# Fitting a minibinder to a nematode KH domain protein

How does a small protein grip a surface where oily and charged side chains sit side by side? Burying leucine, methionine or phenylalanine is usually favorable, but covering a nearby aspartate or lysine takes away its water and calls for a replacement partner. That is the problem posed by this site on the ATP-dependent RNA helicase PRP5/DDX46/KHDC4 KH domain-containing protein from Strongyloidea.

Target sequence: MTSQEEEWQYFEEELDINDFPQQVRYRVCSRESLGHISEFADVGISVKGSHYPPGKEPKDGERKLYLLLEARHERNLKCAKEEIVRIMKDAFRQLTAQMQRGGPSGRYKVF

Starting 94-residue minibinder: QLSARELLRFFARYYGEDKGAFGRYFLLKLLEGLIKPEDVDNYPPYEELEIAFDYFSEEELERIIEKIEDNPDFKQLAQLVRFALLFKRNFGRQ

Predicted structure:
């Protein structure tokens, strides 16, 4: 094997997040979350595109909201994806807890 | 032969001893059309459903949504299943 394998290991992945609820998108796109993911998984992470609500399509040359991950190893991308999912599921869990507390009767059901 | 209500009460009492079992049973019976809202005294906690969602394919979750989406008593549950489907579609096991 040659030195060529040592120079340019670059991996990237785009993760669509446009269709998730606002509370979930806001949480994962926060400066705190992006910094944590970057440090935790050793990745570059950027917010790209713009949010488009249901039924609207992007204008020419524009894209729906996504996260761009960049890393030197595929394992870093996998680690970042797992942490992103964890953050988004936690935000969704908090959203569902808010919905339960706001029920019409004031009663809670355990989900 | 136990009713759906009796089985749901049994699982709710033993919630936590086999993580995800309550959620899996509940979703399976929804898929089969065997649970009515009036028979449910206790829904599985979100933690149980979250674990259980991993045991169902995208097609199975879609079928569950079809079974419950028109029932206002399951409105919140349908939203949870739809979001589980979004996670599978966008972050699937590829």
């Amino acid at each position: 094997m040659t030195s060529q394998e040592e120079e340019w290991q670059y991996f990237e992945e785009e993760l669509d997040i446009n269709d998730f609820p606002q509370q979930v998108r806001y949480r994962v796109c926060s400066r705190e979350s992006l910094g944590h993911i970057s440090e935790f998984a050793d990745v570059g992470i950027s917010v790209k595109g713009s949010h488009y609500p249901p039924g609207k399509e992007p204008k020419d040359g524009e894209r729906k909201l996504y996260l761009l991950l960049e890393a030197r190893h595929e394992r870093n991308l996998k680690c970042a994806k797992e942490e992103i999912v964890r953050i988004m599921k936690d935000a969704f869990r908090q959203l569902t807890a808010q919905m339960q507390r706001g029920g019409p009767s004031g009663r809670y059901k355990v989900f | 032969q136990l009713s759906a209500r009796e089985l749901l009460r049994f699982f709710a009492r033993y919630y936590g001893e086999d993580k995800g079992a309550f959620g899996r049973y509940f979703l399976l019976k929804l898929l089969e059309g065997l649970i009515k809202p009036e028979d449910v005294d206790n829904y599985p906690p979100y933690e149980e459903l979250e674990i259980a969602f991993d045991y169902f394919s995208e097609e199975e979750l879609e079928r569950i949504i079809e079974k419950i989406e028109d029932n206002p008593d399951f409105k919140q549950l349908a939203q949870l299943v739809r979001f589980a489907l979004l996670f599978k579609r966008n972050f699937g096991r590829q």

The binder meets the site mainly through its fifth helix, helped by its third helix and the preceding loop. Each round applies script-chosen swaps to the running best, initially the starting design. All structures and outcomes here come from computation, and none has been measured.

## Round 1: Phe87Ala

Binder Phe87, in helix 5, rests against the target's Phe20, Met88 and Lys89. With alanine there, predicted binding is weaker, and the swap is dropped. The variant has no reliable placement on the target, probably because a methyl group cannot fill the space the ring leaves.

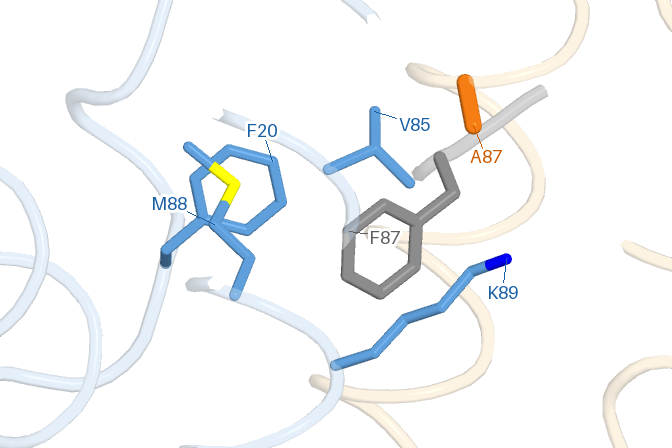
Phe87Ala, with the old side chain in gray, the new one in orange, and target Phe20, Val85, Met88 and Lys89 in blue. These views use one predicted model apiece and draw its polar contacts as dashes; the text counts only contacts that most of the models share.

## Round 2: Tyr46Met and Phe87Arg

Binder Tyr46, in helix 3, touches target Phe92, Arg93 and Phe111, while Phe87 lies by target Phe20, Met88 and Lys89. The double swap is inferior by the score and is discarded. Its pose is uncertain. Arginine would bring positive charge into an oily patch near target Lys89, though the methionine may contribute too.

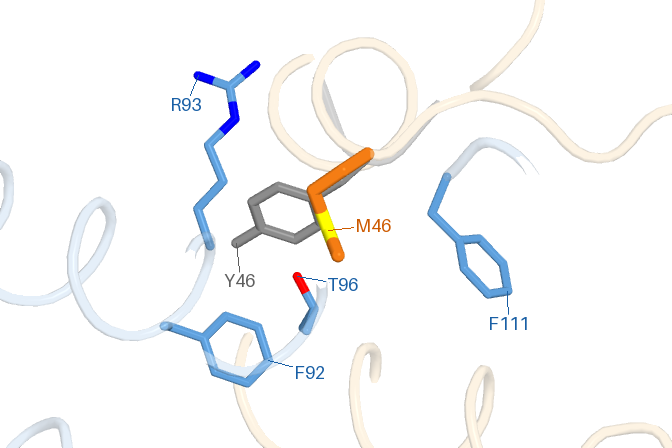
Tyr46Met, laid onto the earlier pose, with target Phe92, Arg93, Thr96 and Phe111.

## Round 3: Asn90Glu

Binder Asn90, in helix 5, only grazes target Asp16 and Phe20. Glutamate leaves predicted binding about the same, so asparagine stays. The new side chain meets target Leu15 and Asp16 and hydrogen-bonds to the latter's backbone. It also puts two negative charges close together, which may cancel the gain.

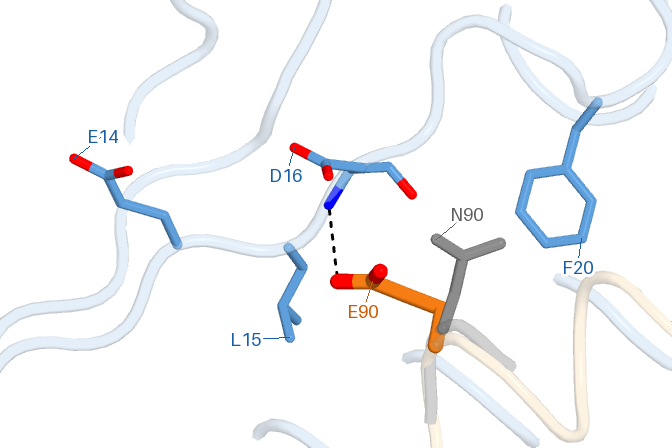
Asn90Glu beside target Glu14, Leu15, Asp16 and Phe20.

## Round 4: Tyr43Phe and Phe91Tyr

Binder Tyr43, in the loop, touches target Phe111. Binder Phe91, in helix 5, sits in a pocket of target Leu15, Phe20, Ile84, Val85 and Met88. This variant is a poorer predicted binder and is set aside. No dependable pose emerges. A hydroxyl could be costly in so nonpolar a pocket, but the two swaps cannot be separated here.

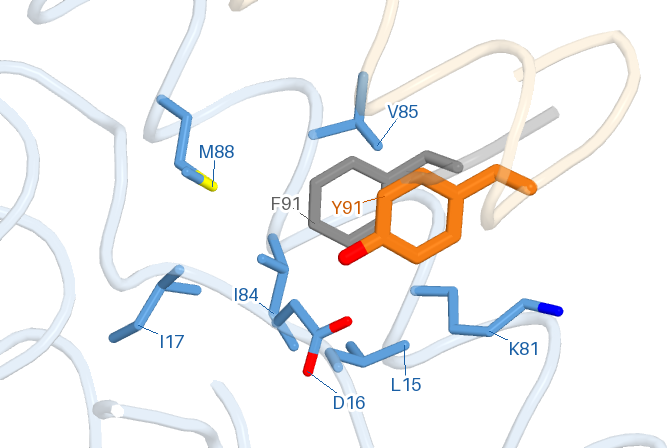
Phe91Tyr among target Leu15, Asp16, Ile17, Lys81, Ile84, Val85 and Met88.

## Round 5: Gln79Leu and Phe87Met

Binder Gln79, in helix 5, brushes target Met99, and Phe87 contacts target Phe20, Met88 and Lys89. Predicted binding is far stronger, and this design becomes the running best.

Leu79 lies against target Phe92 and Met99, and Met87 against target Phe20, Val85 and Lys89. Elsewhere, the binder gives up some contacts with target Phe111 and gains backbone hydrogen bonds to target Tyr108. Leucine plausibly suits its oily neighbors better than an amide does, and flexible methionine may fit more easily than a ring, but neither swap can be credited alone.

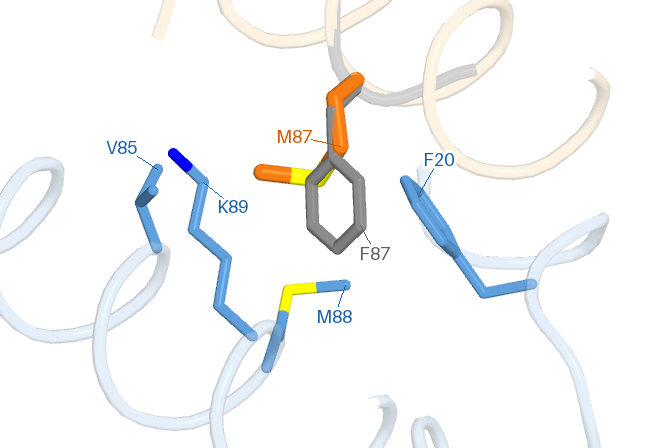
Phe87Met with target Phe20, Val85, Met88 and Lys89.

## Round 6: Pro45Asp and Leu86Phe

Binder Pro45, in the loop, touches target Phe111 and has a backbone hydrogen bond to target Tyr108. Binder Leu86, in helix 5, covers target Asp19 and Phe20. The pair is far inferior by the score and is not kept. The variant cannot be placed reliably. Losing proline may loosen the loop, or the bulkier ring may crowd the interface.

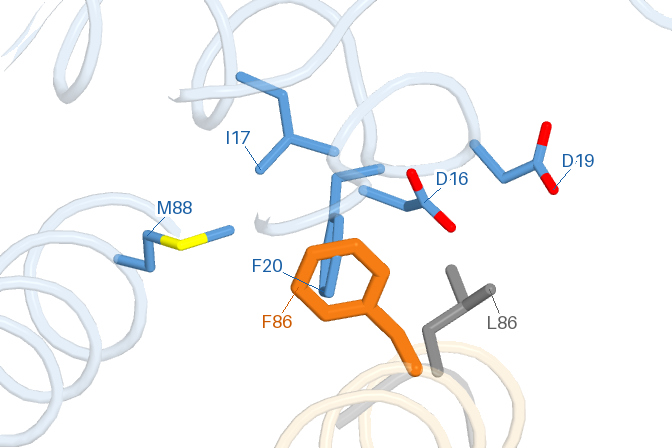
Leu86Phe, laid onto the earlier pose, with target Asp16, Ile17, Asp19, Phe20 and Met88.

## Round 7: Tyr46Phe and Phe91Trp

Binder Tyr46 now touches target Phe92, with a backbone hydrogen bond to target Tyr108, and Phe91 fills its pocket. The result is a much poorer predicted binder, so both swaps are dropped.

Phe46 meets target Phe111 and bonds backbone to backbone with target Val110. Trp91 keeps most of the pocket contacts but trades target Phe20 for Lys81. The larger ring may seat badly, although these contacts do not clearly explain so large a loss.

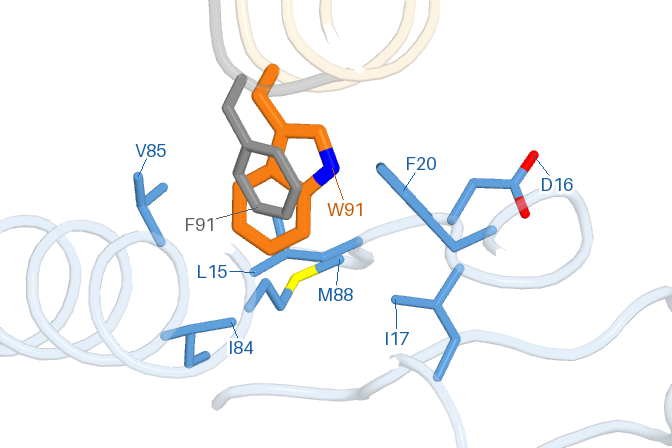
Phe91Trp among target Leu15, Asp16, Ile17, Phe20, Ile84, Val85 and Met88.

## Round 8: Tyr46Trp

Tryptophan alone replaces binder Tyr46, the neighbor of target Phe92 and Tyr108. The two designs are roughly level by the score, and tyrosine stays. Trp46 contacts target Phe92 and Arg93, while the binder's backbone bonds from positions 44 and 46 to target Tyr108 disappear. There seems to be room for a bigger ring, without a net benefit.

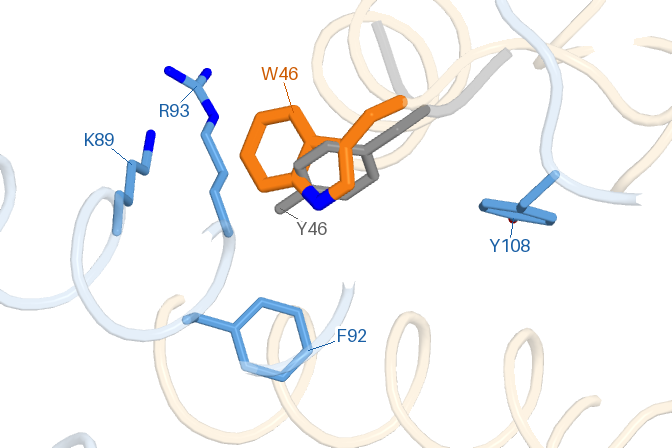
Tyr46Trp near target Lys89, Phe92, Arg93 and Tyr108.

## Round 9: Asp41Tyr and Glu50Lys

Binder Asp41, in the loop, skims target Lys109, while Glu50, in helix 3, forms a salt bridge with target Arg93. Predicted binding is weaker, and the running best stands. The pose shifts, and neither new residue holds a lasting contact. Turning attraction to Arg93 into repulsion is a likely cause, though that swap is not tested alone.

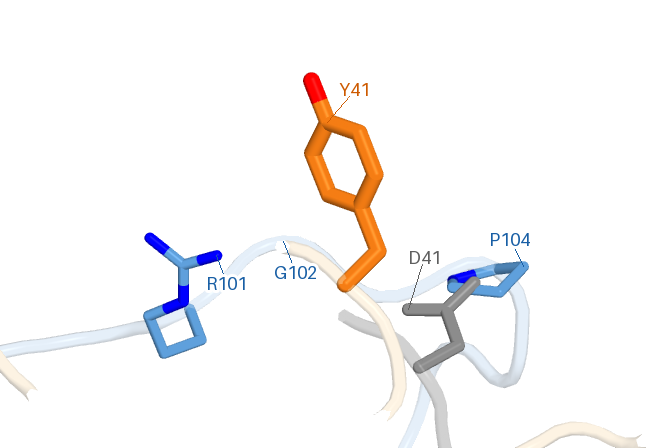
Asp41Tyr, with the old binder laid onto the new pose, near target Arg101, Gly102 and Pro104.

## Round 10: Met87Gln

Binder Met87 nestles against target Phe20, Val85 and Lys89. Glutamine makes a far poorer predicted binder and is discarded. No trustworthy pose remains. Since the two side chains are similar in length, polarity is the likely problem. Together with the alanine result, this suggests that the position needs both bulk and nonpolar character.

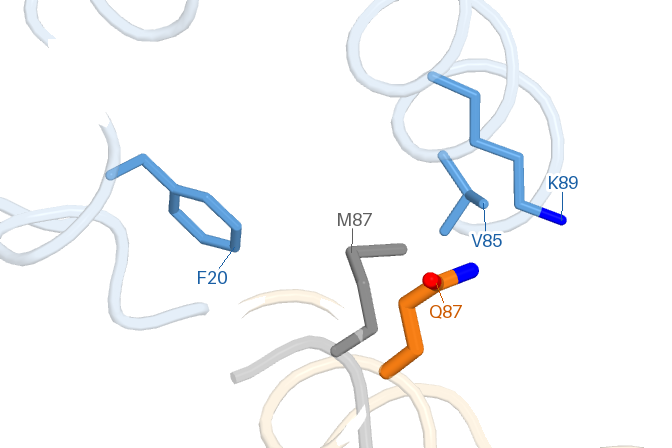
Met87Gln with target Phe20, Val85 and Lys89.

## Round 11: Gln76Ile and Phe83Leu

Both positions are in the binder's helix 5, where Gln76 touches target Tyr108 and Phe83 spans target Phe20, Val24, Lys89 and Phe92. The variant is inferior by the score and goes no further.

Ile76 adds contacts with target Thr96, Met99 and Gln100. Leu83 keeps target Phe20 and Phe92 and picks up Pro21, but loses Val24 and Lys89. The missing ring may outweigh the new contacts, or isoleucine's branched shape may suit the helix poorly.

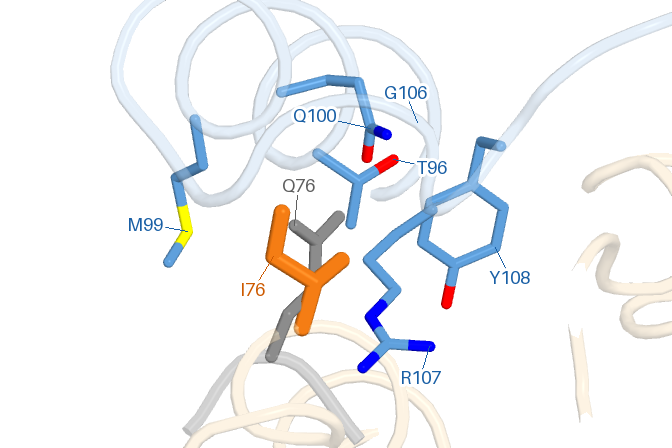
Gln76Ile beside target Thr96, Met99, Gln100, Gly106, Arg107 and Tyr108.

## Round 12: Phe83Gln and Asn90Trp

Binder Phe83 reaches between target Phe20 and Phe92, while Asn90 lies loosely by target Asp16 and Phe20. With both replaced, predicted binding is weaker, and neither swap is kept.

In a shifted pose, Gln83 hydrogen-bonds to the backbone of target Asp19. Trp90 reaches target Leu15, Ile17, Phe20, Ile84, Val85 and Met88, largely the pocket that binder Phe91 uses. Competition for that pocket, or the lost ring at 83, could explain why these contacts do not pay.

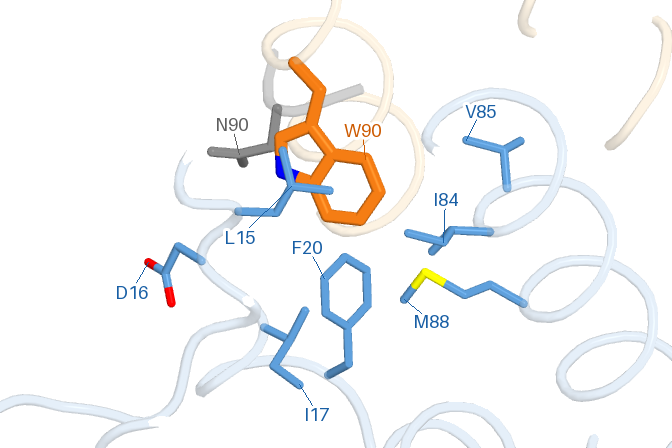
Asn90Trp, with the old binder laid onto the new pose, among target Leu15, Asp16, Ile17, Phe20, Ile84, Val85 and Met88.

## Round 13: Tyr46Phe and Phe91Glu

Binder Tyr46 sits by target Phe92 and Tyr108, and Phe91 in the pocket around target Val85. This pair is far inferior by the score and is dropped. Its placement is unreliable. Burying a carboxylate among oily side chains is the main suspect, though the swap at 46 may add to the cost.

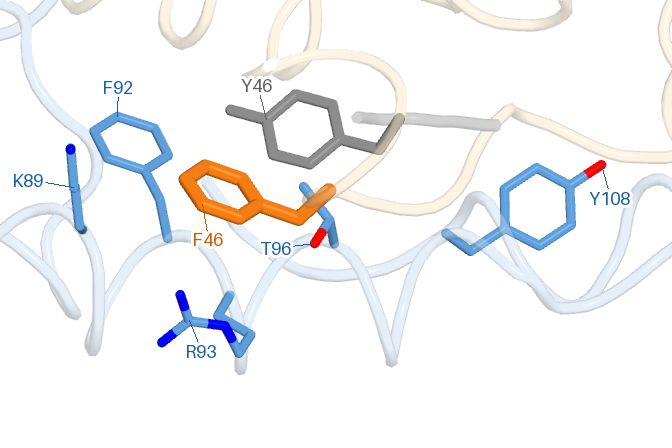
Tyr46Phe near target Lys89, Phe92, Arg93, Thr96 and Tyr108.

## Round 14: Phe26Leu and Gln76Leu

Binder Phe26, in helix 2, has no lasting contact with the target, while Gln76 touches target Tyr108. The variant is a better predicted binder and takes over as the running best.

The pose shifts. Leu76 meets target Thr96, Met99 and Gln100, and the binder's backbone bonds from positions 44 and 46 to target Tyr108 are lost. Isoleucine reaches those same helix residues in round 11, so the difference may lie in leucine's shape or in keeping binder Phe83. Leu26 stays off the interface, but an indirect effect cannot be excluded.

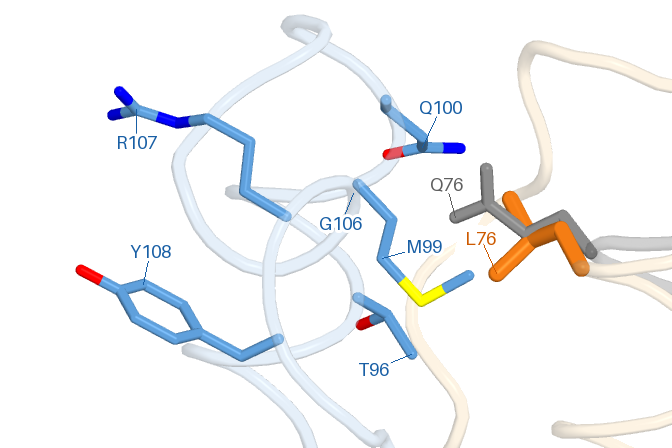
Gln76Leu beside target Thr96, Met99, Gln100, Gly106, Arg107 and Tyr108.

## Round 15: Tyr46Phe and Leu86Tyr

Binder Tyr46 rests on target Phe92, and Leu86 on target Asp19 and Phe20. Predicted binding comes out weaker, leaving the running best unchanged.

The binder moves, with Phe46 touching target Lys89, Phe92, Arg93 and Thr96. Tyr86 leaves target Asp19 and hydrogen-bonds to the backbone of target Asp16. These contacts do not explain the loss, though round 6 also pairs a ring at 86 with a decline.

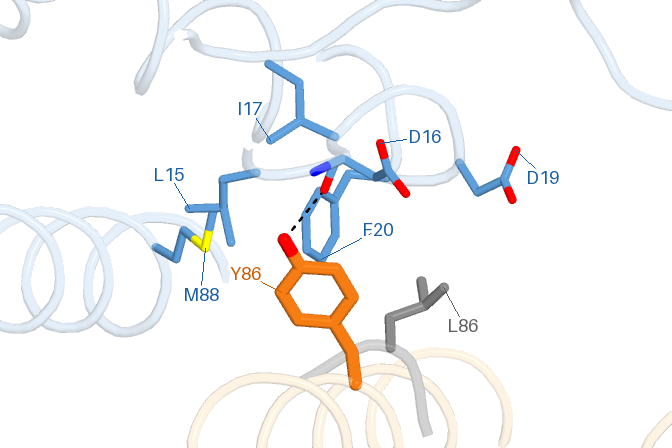
Leu86Tyr with target Leu15, Asp16, Ile17, Asp19, Phe20 and Met88.

## Round 16: Asp73Glu

Binder Asp73 sits in a loop, with no persistent target contact. Glutamate is superior by the score and joins the running best. It makes no steady contact either, but binder Tyr46 leaves target Phe92 for Arg93 and Thr96, hydrogen-bonding to the threonine. The effect is presumably indirect, and the contacts do not reveal how it arises.

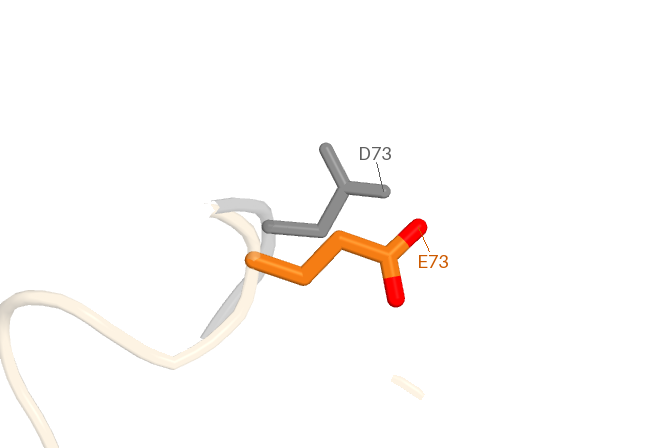
Asp73Glu, with the old binder laid onto the new pose and no target residue close enough to draw.

## Round 17: Phe91Tyr

Binder Phe91 still lies among target Leu15, Phe20, Ile84, Val85 and Met88. With tyrosine as the only swap, predicted binding is far weaker, so phenylalanine stays.

Tyr91 hydrogen-bonds to the backbone of target Asp16 but loses target Ile84, and binder Tyr46 loses its hold on target Thr96. The new bond probably cannot repay the cost of fitting a hydroxyl into this oily pocket.

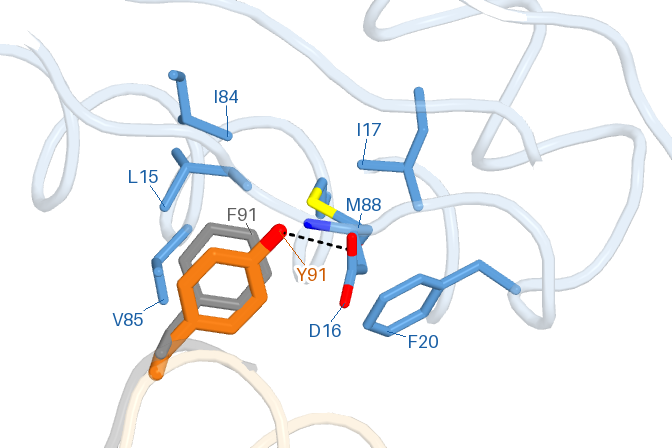
Phe91Tyr among target Leu15, Asp16, Ile17, Phe20, Ile84, Val85 and Met88.

## The resulting design

The overall best comes from round 16 and carries Phe26Leu, Asp73Glu, Gln76Leu, Gln79Leu and Phe87Met. It is a far better predicted binder than the start, with a confidently modelled interface.

Its sequence: QLSARELLRFFARYYGEDKGAFGRYLLLKLLEGLIKPEDVDNYPPYEELEIAFDYFSEEELERIIEKIEDNPEFKLLALLVRFALLMKRNFGRQ

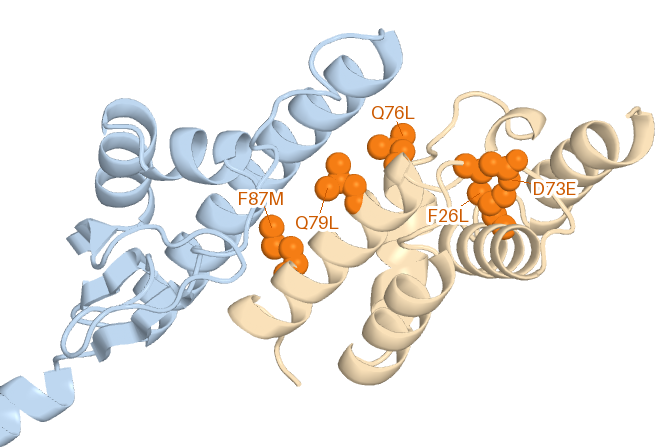
The whole final complex, with the target in pale blue, the binder in pale orange, and side chains that differ from the start as orange spheres.

## What this target wants

The predictions favor a nonpolar stripe along the binder's helix 5. The clearest preferences are phenylalanine at 91, in the pocket around target Leu15, Ile84 and Val85, and a sizable oily side chain such as methionine at 87, against target Phe20 and Val85. Paired swaps give less certain support to Phe83 between target Phe20 and Phe92, Leu86 by target Asp19, Leu79 by target Phe92 and Met99, and Leu76 by target Thr96 and Gln100.

On helix 3, the favored design keeps a ring at 46, where tyrosine hydrogen-bonds to target Thr96, and an acid at 50, which forms salt bridges with target Lys89 and Arg93. Glutamate at binder position 73 helps without an evident contact.

The predictions disfavor small or polar residues at 87 and an added hydroxyl at 91. With less certainty, they also argue against charge at either position, tryptophan at 91, rings at 86 and positive charge at 50. Throughout, they favor a close nonpolar fit over an extra hydrogen bond that disturbs it.